The target is a MarR family winged helix-turn-helix transcriptional regulator from Clostridium.

Target sequence: MCYSGGCAEKLISLFKSIQGCLKSISQEFELTVPEMMIMLELYENKTMSLNELSEKIEFPKSSVSRIVDGLVNREYVSRKIPAENRRMVNLSISTKCLKCIDVAGINDRFDDVVVGGLEPEKAERMISGLEELSSILNKDRK

Starting binder sequence: SLKERFERIKRMAEERGFPRLAREIQIWYDIIEDNNERELVEVILKRVEKMLRNPKLPERAREVYREVREEARRILREM

Predicted starting complex, target first:
């Protein structure tokens, strides 16, 4: 219950903490936060179009395109145009990315930060609470 | 086949209570094209060896990672 107030202040404080965490972890892997977010989405989803990626991370398509261009130039992301639909560009994590960057290790760092110091039961409650909060916030945006 | 070998490694990780490792192996397989079998196994081996160098890794988990390492090494010898 937020009748005593403070939900806005708590959410803003959480947002700032999340931003700091994202920045700190991305720097460990020599990535910017947007680069890391894009790479994690492509890692988790095998292949995505630019539109799908833009919608998923909720960044403007032009911004995502620019960041992807940079990742392609570094050979961390591959572009493929399906023969069946030349207007569709499929994006995926490259083999070079897997060899040069420990992408699985990025997820490990987030797990360590969020629950790494917690007993298993408390970690489970923390994750369940995060999922519930996310669901509540996403439901309102619809 | 490579698919069958990686399914075996993935299944072993799942059965021993490490579904996250099994998921990572599936992701790696999905990313690496045919003709890159050696690179996939080398990526798996590199990850496993990193985990085994972690002194805080619990012994139960360490046993599973050793088994994955031995299977990956066996696949490389057969190439």
């Amino acid at each position: 219950m937020c009748y005593s107030g403070g939900c806005a202040e708590k959410l803003i404080s959480l947002f700032k903490s999340i931003q700091g965490c994202l920045k700190s972890i991305s720097q460990e892997f020599e990535l910017t936060v947007p680069e890391m977010m894009i790479m994690l989405e492509l890692y988790e989803n095998k292949t995505m179009s630019l539109n799908e990626l833009s919608e998923k991370i909720e960044f403007p398509k032009s911004s995502v395109s620019r960041i992807v261009d940079g990742l392609v130039n570094r050979e961390y992301v591959s572009r493929k145009i399906p023969a069946e639909n030349r207007r569709m560009v499929n994006l995926s994590i490259s083999t070079k990315c897997l060899k040069c960057i420990d992408v699985a290790g990025i997820n490990d760092r987030f797990d360590d930060v969020v629950v790494g110091g917690l007993e298993p039961e408390k970690a489970e409650r923390m994750i369940s609470g995060l999922e519930e909060l996310s669901s509540i916030l996403n439901k309102d945006r619809k | 086949s490579l698919k069958e070998r990686f399914e075996r490694i993935k299944r072993m990780a799942e059965e021993r209570g490490f579904p996250r490792l099994a998921r990572e192996i599936q992701i790696w397989y999905d990313i690496i094209e045919d003709n890159n079998e050696r690179e996939l196994v080398e990526v798996i081996l590199k990850r496993v060896e990193k985990m085994l160098r972690n002194p805080k890794l619990p012994e139960r988990a360490r046993e599973v990672y050793r088994e994955v390492r031995e299977e990956a090494r066996r696949i490389l010898r057969e190439m």

All structures and binding outcomes described here are computed predictions, and none comes from an experiment.

The first variant is Lys46Phe, in the binder's third helix, where the lysine donates a hydrogen bond to the backbone of target Lys99. Predicted affinity falls, and the binder is no longer placed reliably on the target. Phenylalanine cannot make that bond, though this need not be the whole explanation. The starting design remains the parent, the best so far and the base for the next mutation.

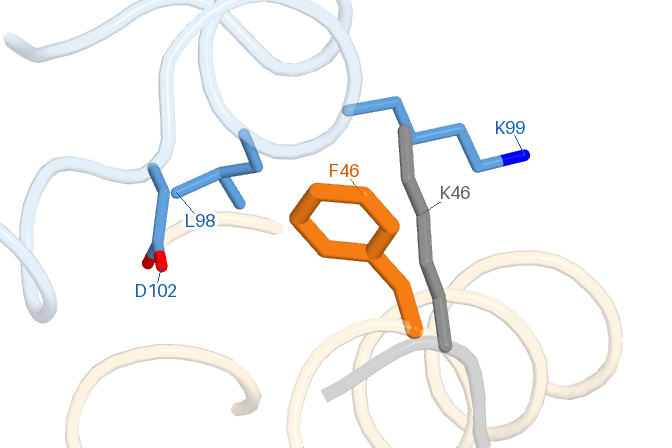
Lys46Phe beside target Leu98, Lys99 and Asp102, with the old side chain gray, the new one orange and target residues blue. Throughout, dashed lines are the polar contacts of just the one model drawn; the description keeps to bonds found in a majority of the models.

One turn along, Lys50Asn replaces a salt bridge partner of target Asp102. Predicted affinity holds steady. The asparagine only grazes Asp102, suggesting that this ion pair is dispensable, and the parent stays.

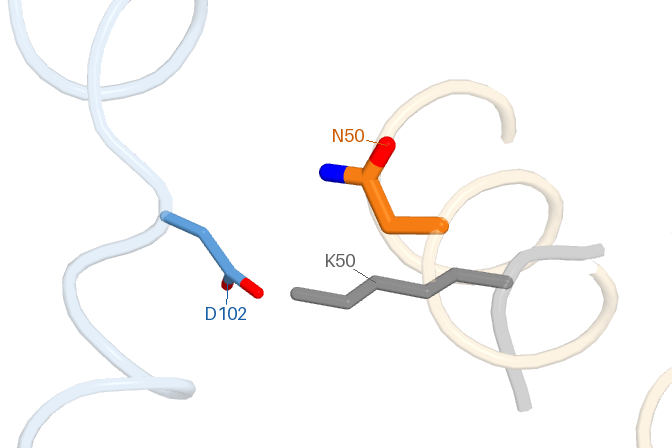
Lys50Asn with target Asp102.

Met51Leu alters a third-helix residue with no lasting target contact. The predicted effect is neutral, so it is not adopted. Leucine brushes target Asp108, while binder Glu24 loses its contact with target Ala104 and binder Arg47 its salt bridge to target Asp102.

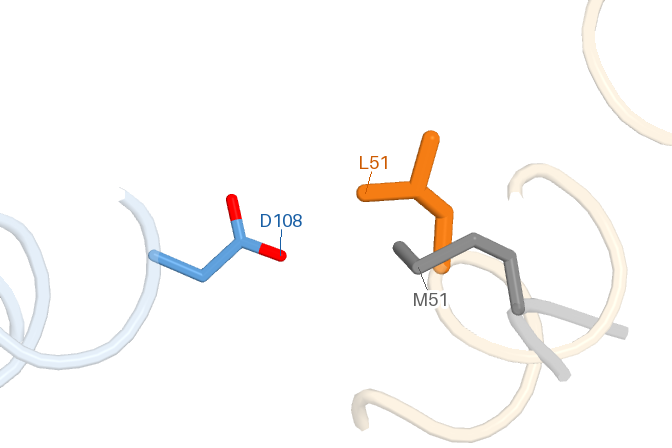
Met51Leu with target Asp108.

Next comes Trp28Tyr + Lys50Asn. In the second helix, Trp28 rests against target Tyr43 and Leu98 and hydrogen-bonds to that tyrosine; Lys50 pairs with target Asp102. Predicted affinity rises, and this becomes the parent. Tyr28 keeps the packing without the hydrogen bond, and Asn50 now hydrogen-bonds to Asp102. Since Lys50Asn alone was neutral, the smaller aromatic ring may fit better, or the two mutations may cooperate.

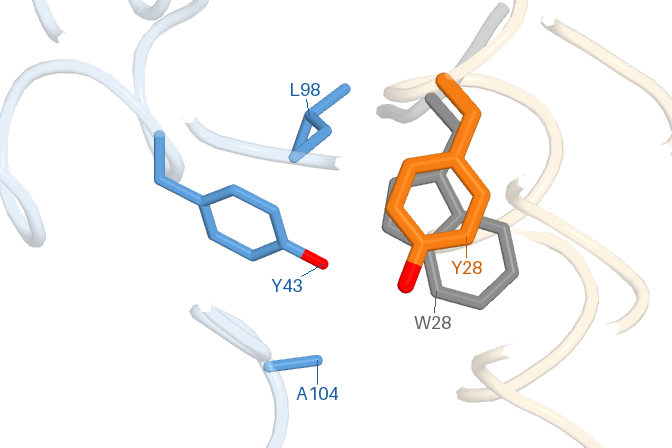
Trp28Tyr with target Tyr43, Leu98 and Ala104.

Val43Phe + Arg47Val changes neighboring turns of the third helix. Val43 lies against target Leu98, while Arg47 forms salt bridges with target Asp102 and Asp108 and touches Ala104. The variant is expected to be a much weaker binder and is dropped. No dependable complex emerges. Valine cannot pair with the aspartates, and phenylalanine may crowd Leu98, but their effects cannot be separated.

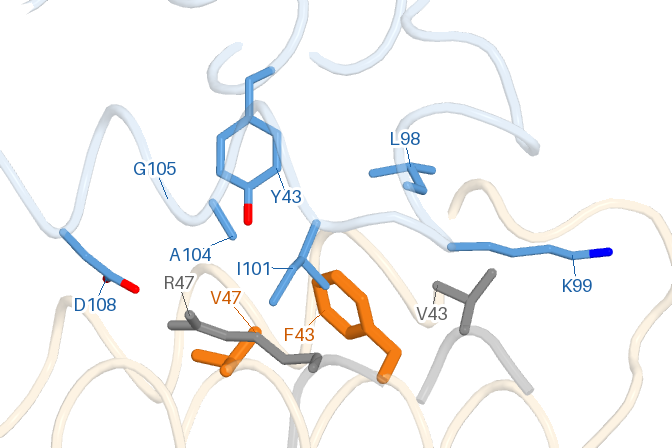
Val43Phe + Arg47Val with target residues including Leu98, Ala104 and Asp108.

Arg20His + Arg47Tyr replaces the same arginine along with Arg20, which reaches from the second helix to form salt bridges with target Asp108 and Asp111. Predicted affinity falls sharply, leaving the binding mode uncertain and the parent in place. Tyrosine is neutral and histidine mostly so, which probably leaves this acidic patch short of positive partners.

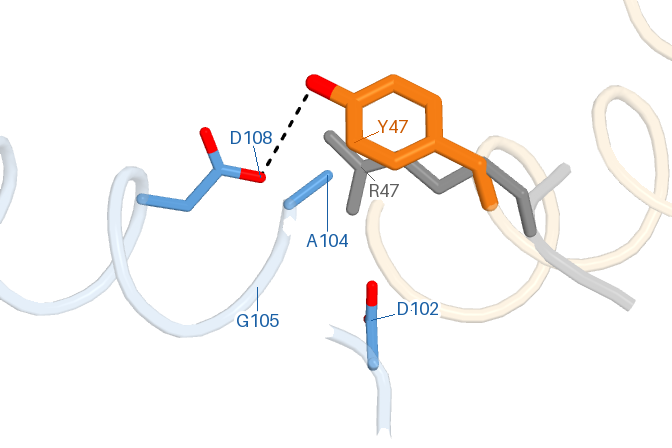
Arg47Tyr with target Asp102, Ala104 and Asp108.

Glu33Ile + Arg47Ser combines another substitution of that aspartate-binding arginine with one at a loop residue that just reaches target Lys80. The predicted effect is strongly negative, with no trustworthy docking, and the variant is discarded. Branched, aromatic and small polar replacements for Arg47 have now all accompanied large losses. Its charge is the likely common factor, although it was never mutated alone.

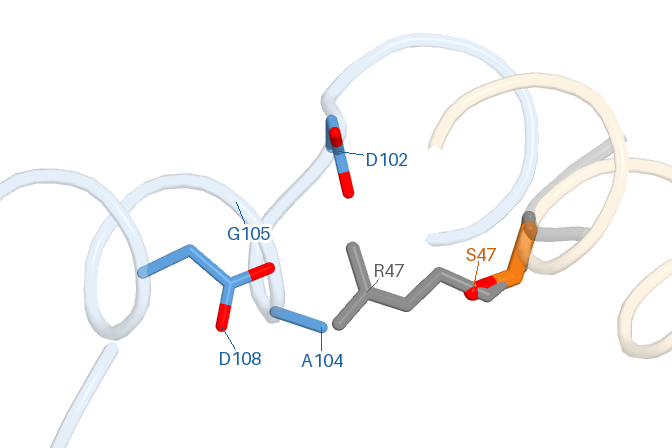
Arg47Ser with target Asp102, Ala104 and Asp108.

At the end of the second helix, Asp30Arg + Ile31Trp alters an aspartate paired with target Lys46 and an isoleucine nestled against target Ile93 and Leu98. This is predicted to diminish binding greatly and is not kept. The model cannot settle on a complex. Arginine may repel the lysine, tryptophan may overfill the hydrophobic site, or both.

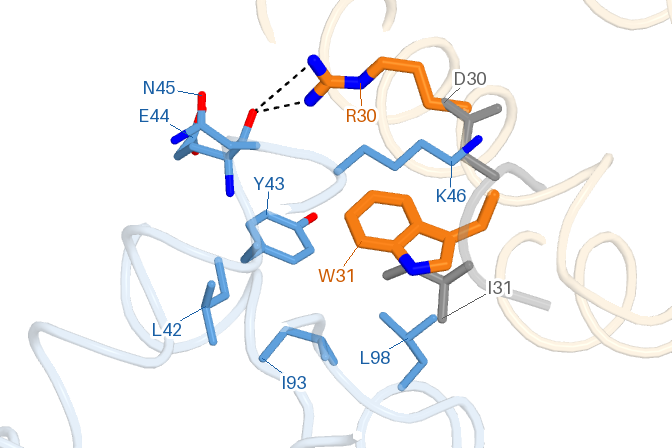
Asp30Arg + Ile31Trp with target residues including Lys46, Ile93 and Leu98.

Met51Leu returns, now in a parent carrying Tyr28 and Asn50, where the methionine lightly touches target Asp108. Predicted affinity increases, and the mutation is carried forward. Leucine makes the same marginal contact, so the interface does not explain the gain. The contrast with its earlier neutral result suggests that a mutation's value can depend on its background.

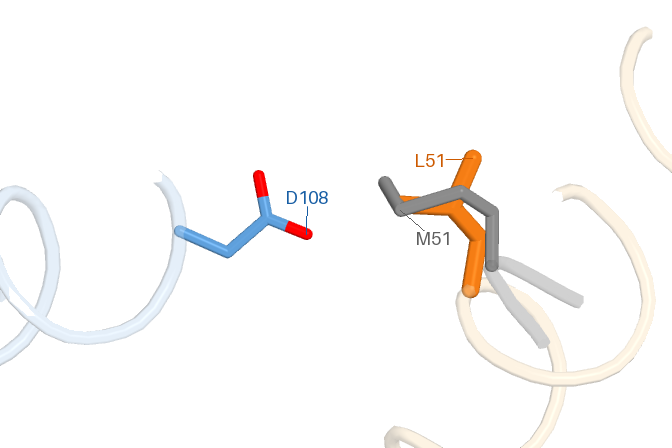
Met51Leu with target Asp108.

Arg23Asn + Val43Gln changes a second-helix arginine paired with target Glu44 and the valine against target Leu98. Predicted affinity decreases steeply, the binder's position becomes unreliable, and the parent stands. Asparagine gives up the charge pairing, and glutamine puts a polar amide by a hydrophobic side chain; either could be costly.

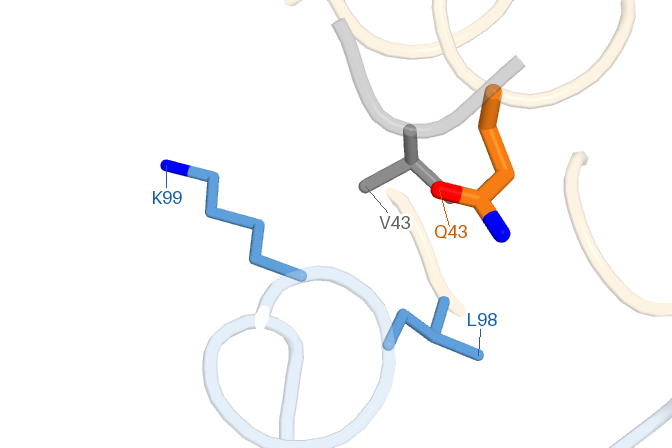
Val43Gln with target Leu98 and Lys99.

Arg23Ala + Glu24Met + Ile31His spans the second helix. Arg23 pairs with target Glu44, Glu24 touches target Ala104 near the like-charged Asp108, and Ile31 contacts target Ile93 and Leu98. A far weaker binder is expected, with no well-defined docking, so it is set aside. Any relief of repulsion at position 24 is presumably outweighed by the missing salt bridge, the polar ring at position 31, or both.

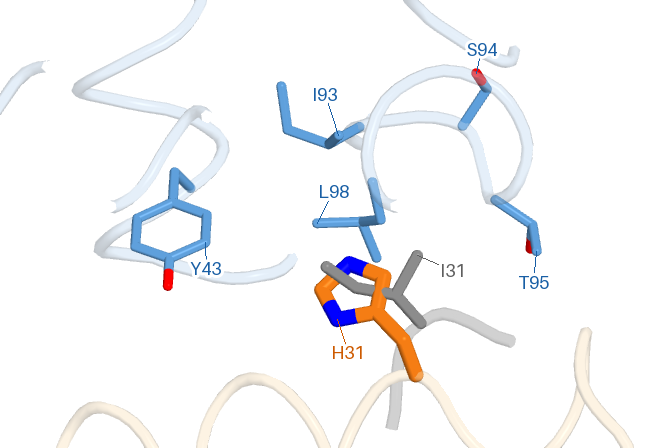
Ile31His with target residues including Tyr43, Ile93 and Leu98.

Arg23Glu on its own reverses the charge facing target Glu44. Predicted affinity falls, and the parent keeps its arginine. The new glutamate holds no contact with the target. This single mutation supports a positive charge here, though it cannot distinguish lost attraction from added repulsion.

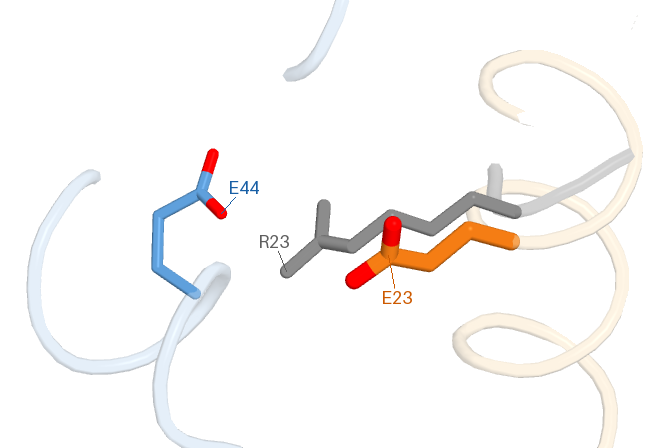
Arg23Glu with target Glu44.

Glu24Ala trims the side chain that touches target Ala104 and lies near Asp108. Predicted affinity is essentially unchanged, and the parent is retained. Alanine skims target Tyr43 and Ala104, binder Arg23 gains a hydrogen bond to the backbone of target Glu44, and binder Tyr28 loses its packing on Tyr43. These small gains and losses may cancel.

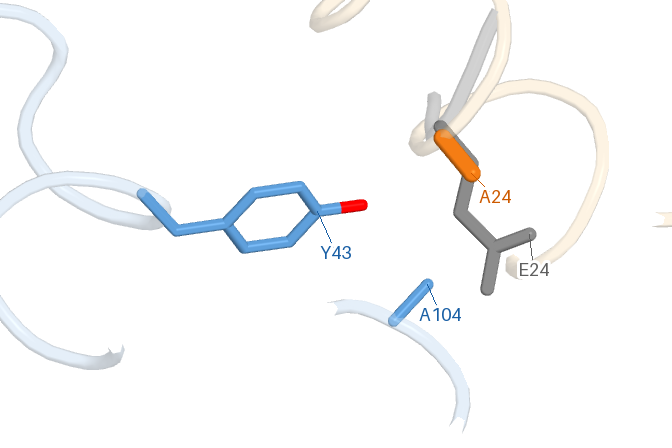
Glu24Ala with target Tyr43 and Ala104.

Asp30Asn neutralizes the residue that leans on target Lys46 and forms a salt bridge with it. Predicted binding stays about level, so the aspartate remains. Asparagine has no persistent target contact, implying that the pair contributes little, perhaps because water competes for both charges.

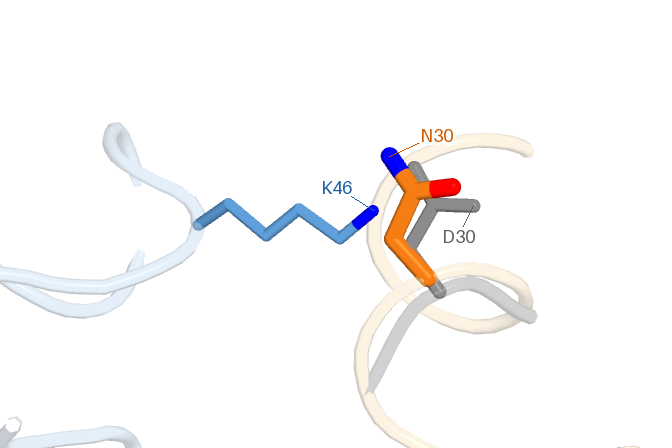
Asp30Asn with target Lys46.

Glu39Asp + Lys46Phe changes two third-helix residues. Glu39 touches target Thr95 and pairs with target Lys99, whose backbone accepts a hydrogen bond from binder Lys46. The combination is predicted to boost binding and becomes the parent. Asp39 retains its contacts and also packs against Lys99, while Phe46 lies along target Lys99, Cys100, Ile101 and Asp102. Binder Glu42, Ile31 and Glu33 gain contacts with target Lys99, Lys46 and Lys80, respectively. Binder Asn50 loses its hydrogen bond to target Asp102, and binder Ile32 its packing on target Thr95.

The ring's broad contact plausibly helps, yet Lys46Phe alone lowered predicted affinity in the starting design. It may need Asp39 or the mutations adopted since, and neither new residue can take sole credit.

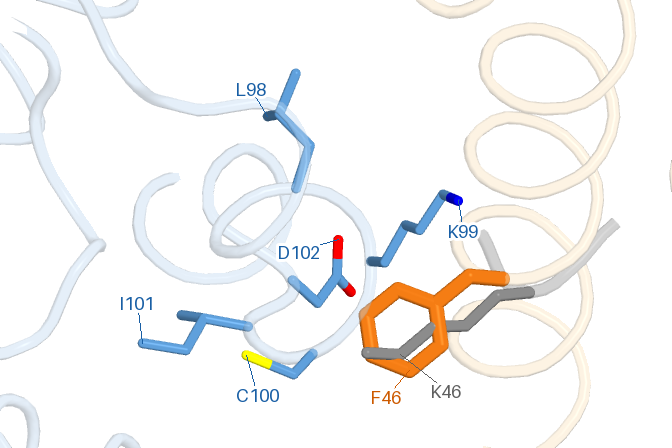
Lys46Phe with target Leu98, Lys99, Cys100, Ile101 and Asp102.

Lys3Arg + Arg74Glu alters residues in the first and fourth helices, neither in regular contact with the target. The predicted effect is negligible, and the parent stays. Both new side chains remain off the interface, consistent with that result, although binder Ile31 loses contact with target Lys46.

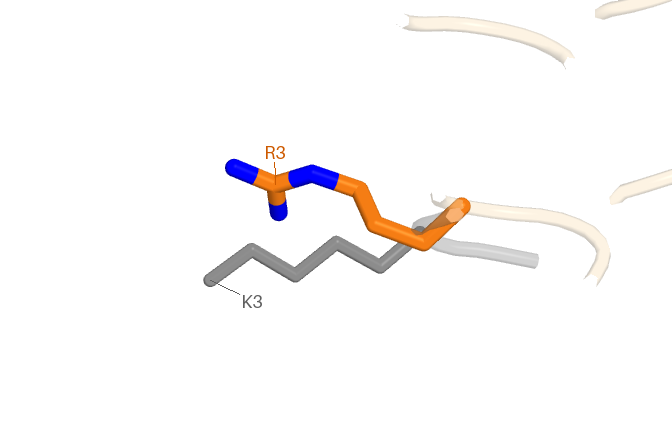
Lys3Arg, with no target residue close enough to be drawn.

In Ile32Asn + Leu51Ala, the loop isoleucine grazes target Thr95 and Leu98, and the leucine grazes target Asp108. Predicted affinity falls a long way, and the variant is rejected. Asn32 still brushes Thr95, but Ala51 is out of contact. Binder Asn54 gains a hydrogen bond to target Asp112, while binder Ile31 and Glu42 lose their packing on target Lys46 and Lys99, and binder Glu24 is no longer close to Asp108. The mutated residues' faint contacts hardly explain such a loss; these hydrophobic side chains may instead support the binder's shape.

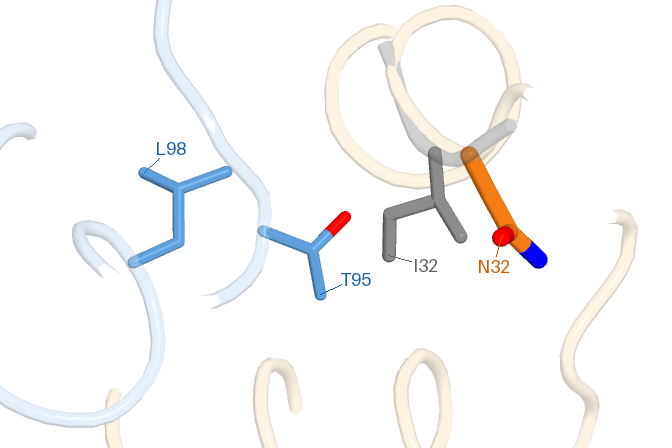
Ile32Asn with target Thr95 and Leu98.

Lys3Arg + Tyr29Glu + Val41Ala changes a residue in each of the first three helices, none steadily touching the target. This is expected to be a stronger binder, and it replaces the parent. The new residues also stay clear of the target, and binder Ile31 loses contact with target Lys46, so contacts offer no explanation. An effect on helix packing or overall charge is possible, but no single mutation can be credited.

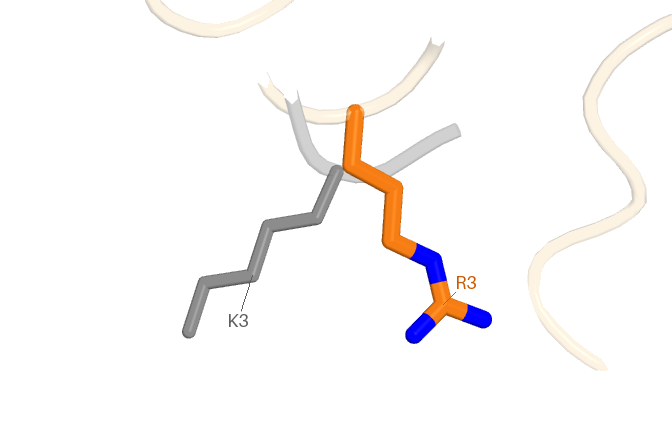
Lys3Arg, with no target residue near enough to show.

That variant is the best overall, with a confidently modelled interface and much higher predicted affinity than the start. It carries Lys3Arg + Trp28Tyr + Tyr29Glu + Glu39Asp + Val41Ala + Lys46Phe + Lys50Asn + Met51Leu.

Final binder sequence: SLRERFERIKRMAEERGFPRLAREIQIYEDIIEDNNERDLAEVILFRVENLLRNPKLPERAREVYREVREEARRILREM

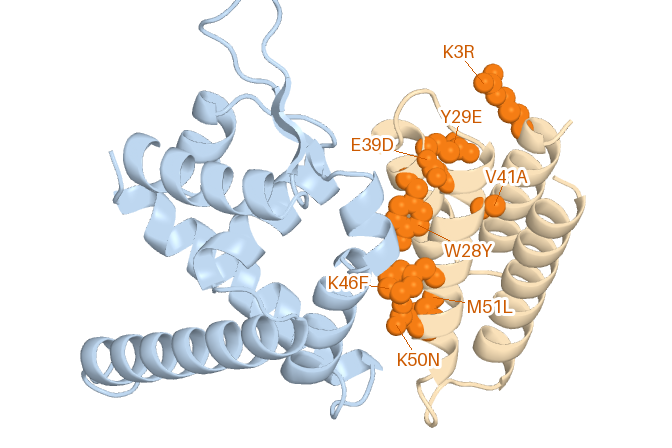
The final complex, with the target pale blue, the binder pale orange and side chains that differ from the start as orange spheres.

Against this target, the predictions favor a hydrophobic center flanked by complementary charges, presented by the binder's second and third helices. Binder Ile27, Tyr28, Ile31 and Val43 cover target Tyr43, Ile93 and Leu98. Tyrosine suits position 28, and modest aliphatic side chains suit 31 and 43, where bulkier or polar replacements appeared only in combinations with large predicted losses.

Around this center, the predictions favor arginine at binder position 47 for target Asp102 and Asp108, at 20 for Asp108 and Asp111, and at 23 for Glu44; only the last was tested alone. Acidic residues at binder positions 39 and 42 complement target Lys99, and phenylalanine at 46 can cover target residues 99 to 102 in a suitable background. Binder positions 24, 30 and 50 tolerate losing their charge, while Ile32 and Leu51 appear worth keeping despite their slight contact. The changes to avoid are removing or reversing the arginines' charges, crowding the hydrophobic center and making it polar.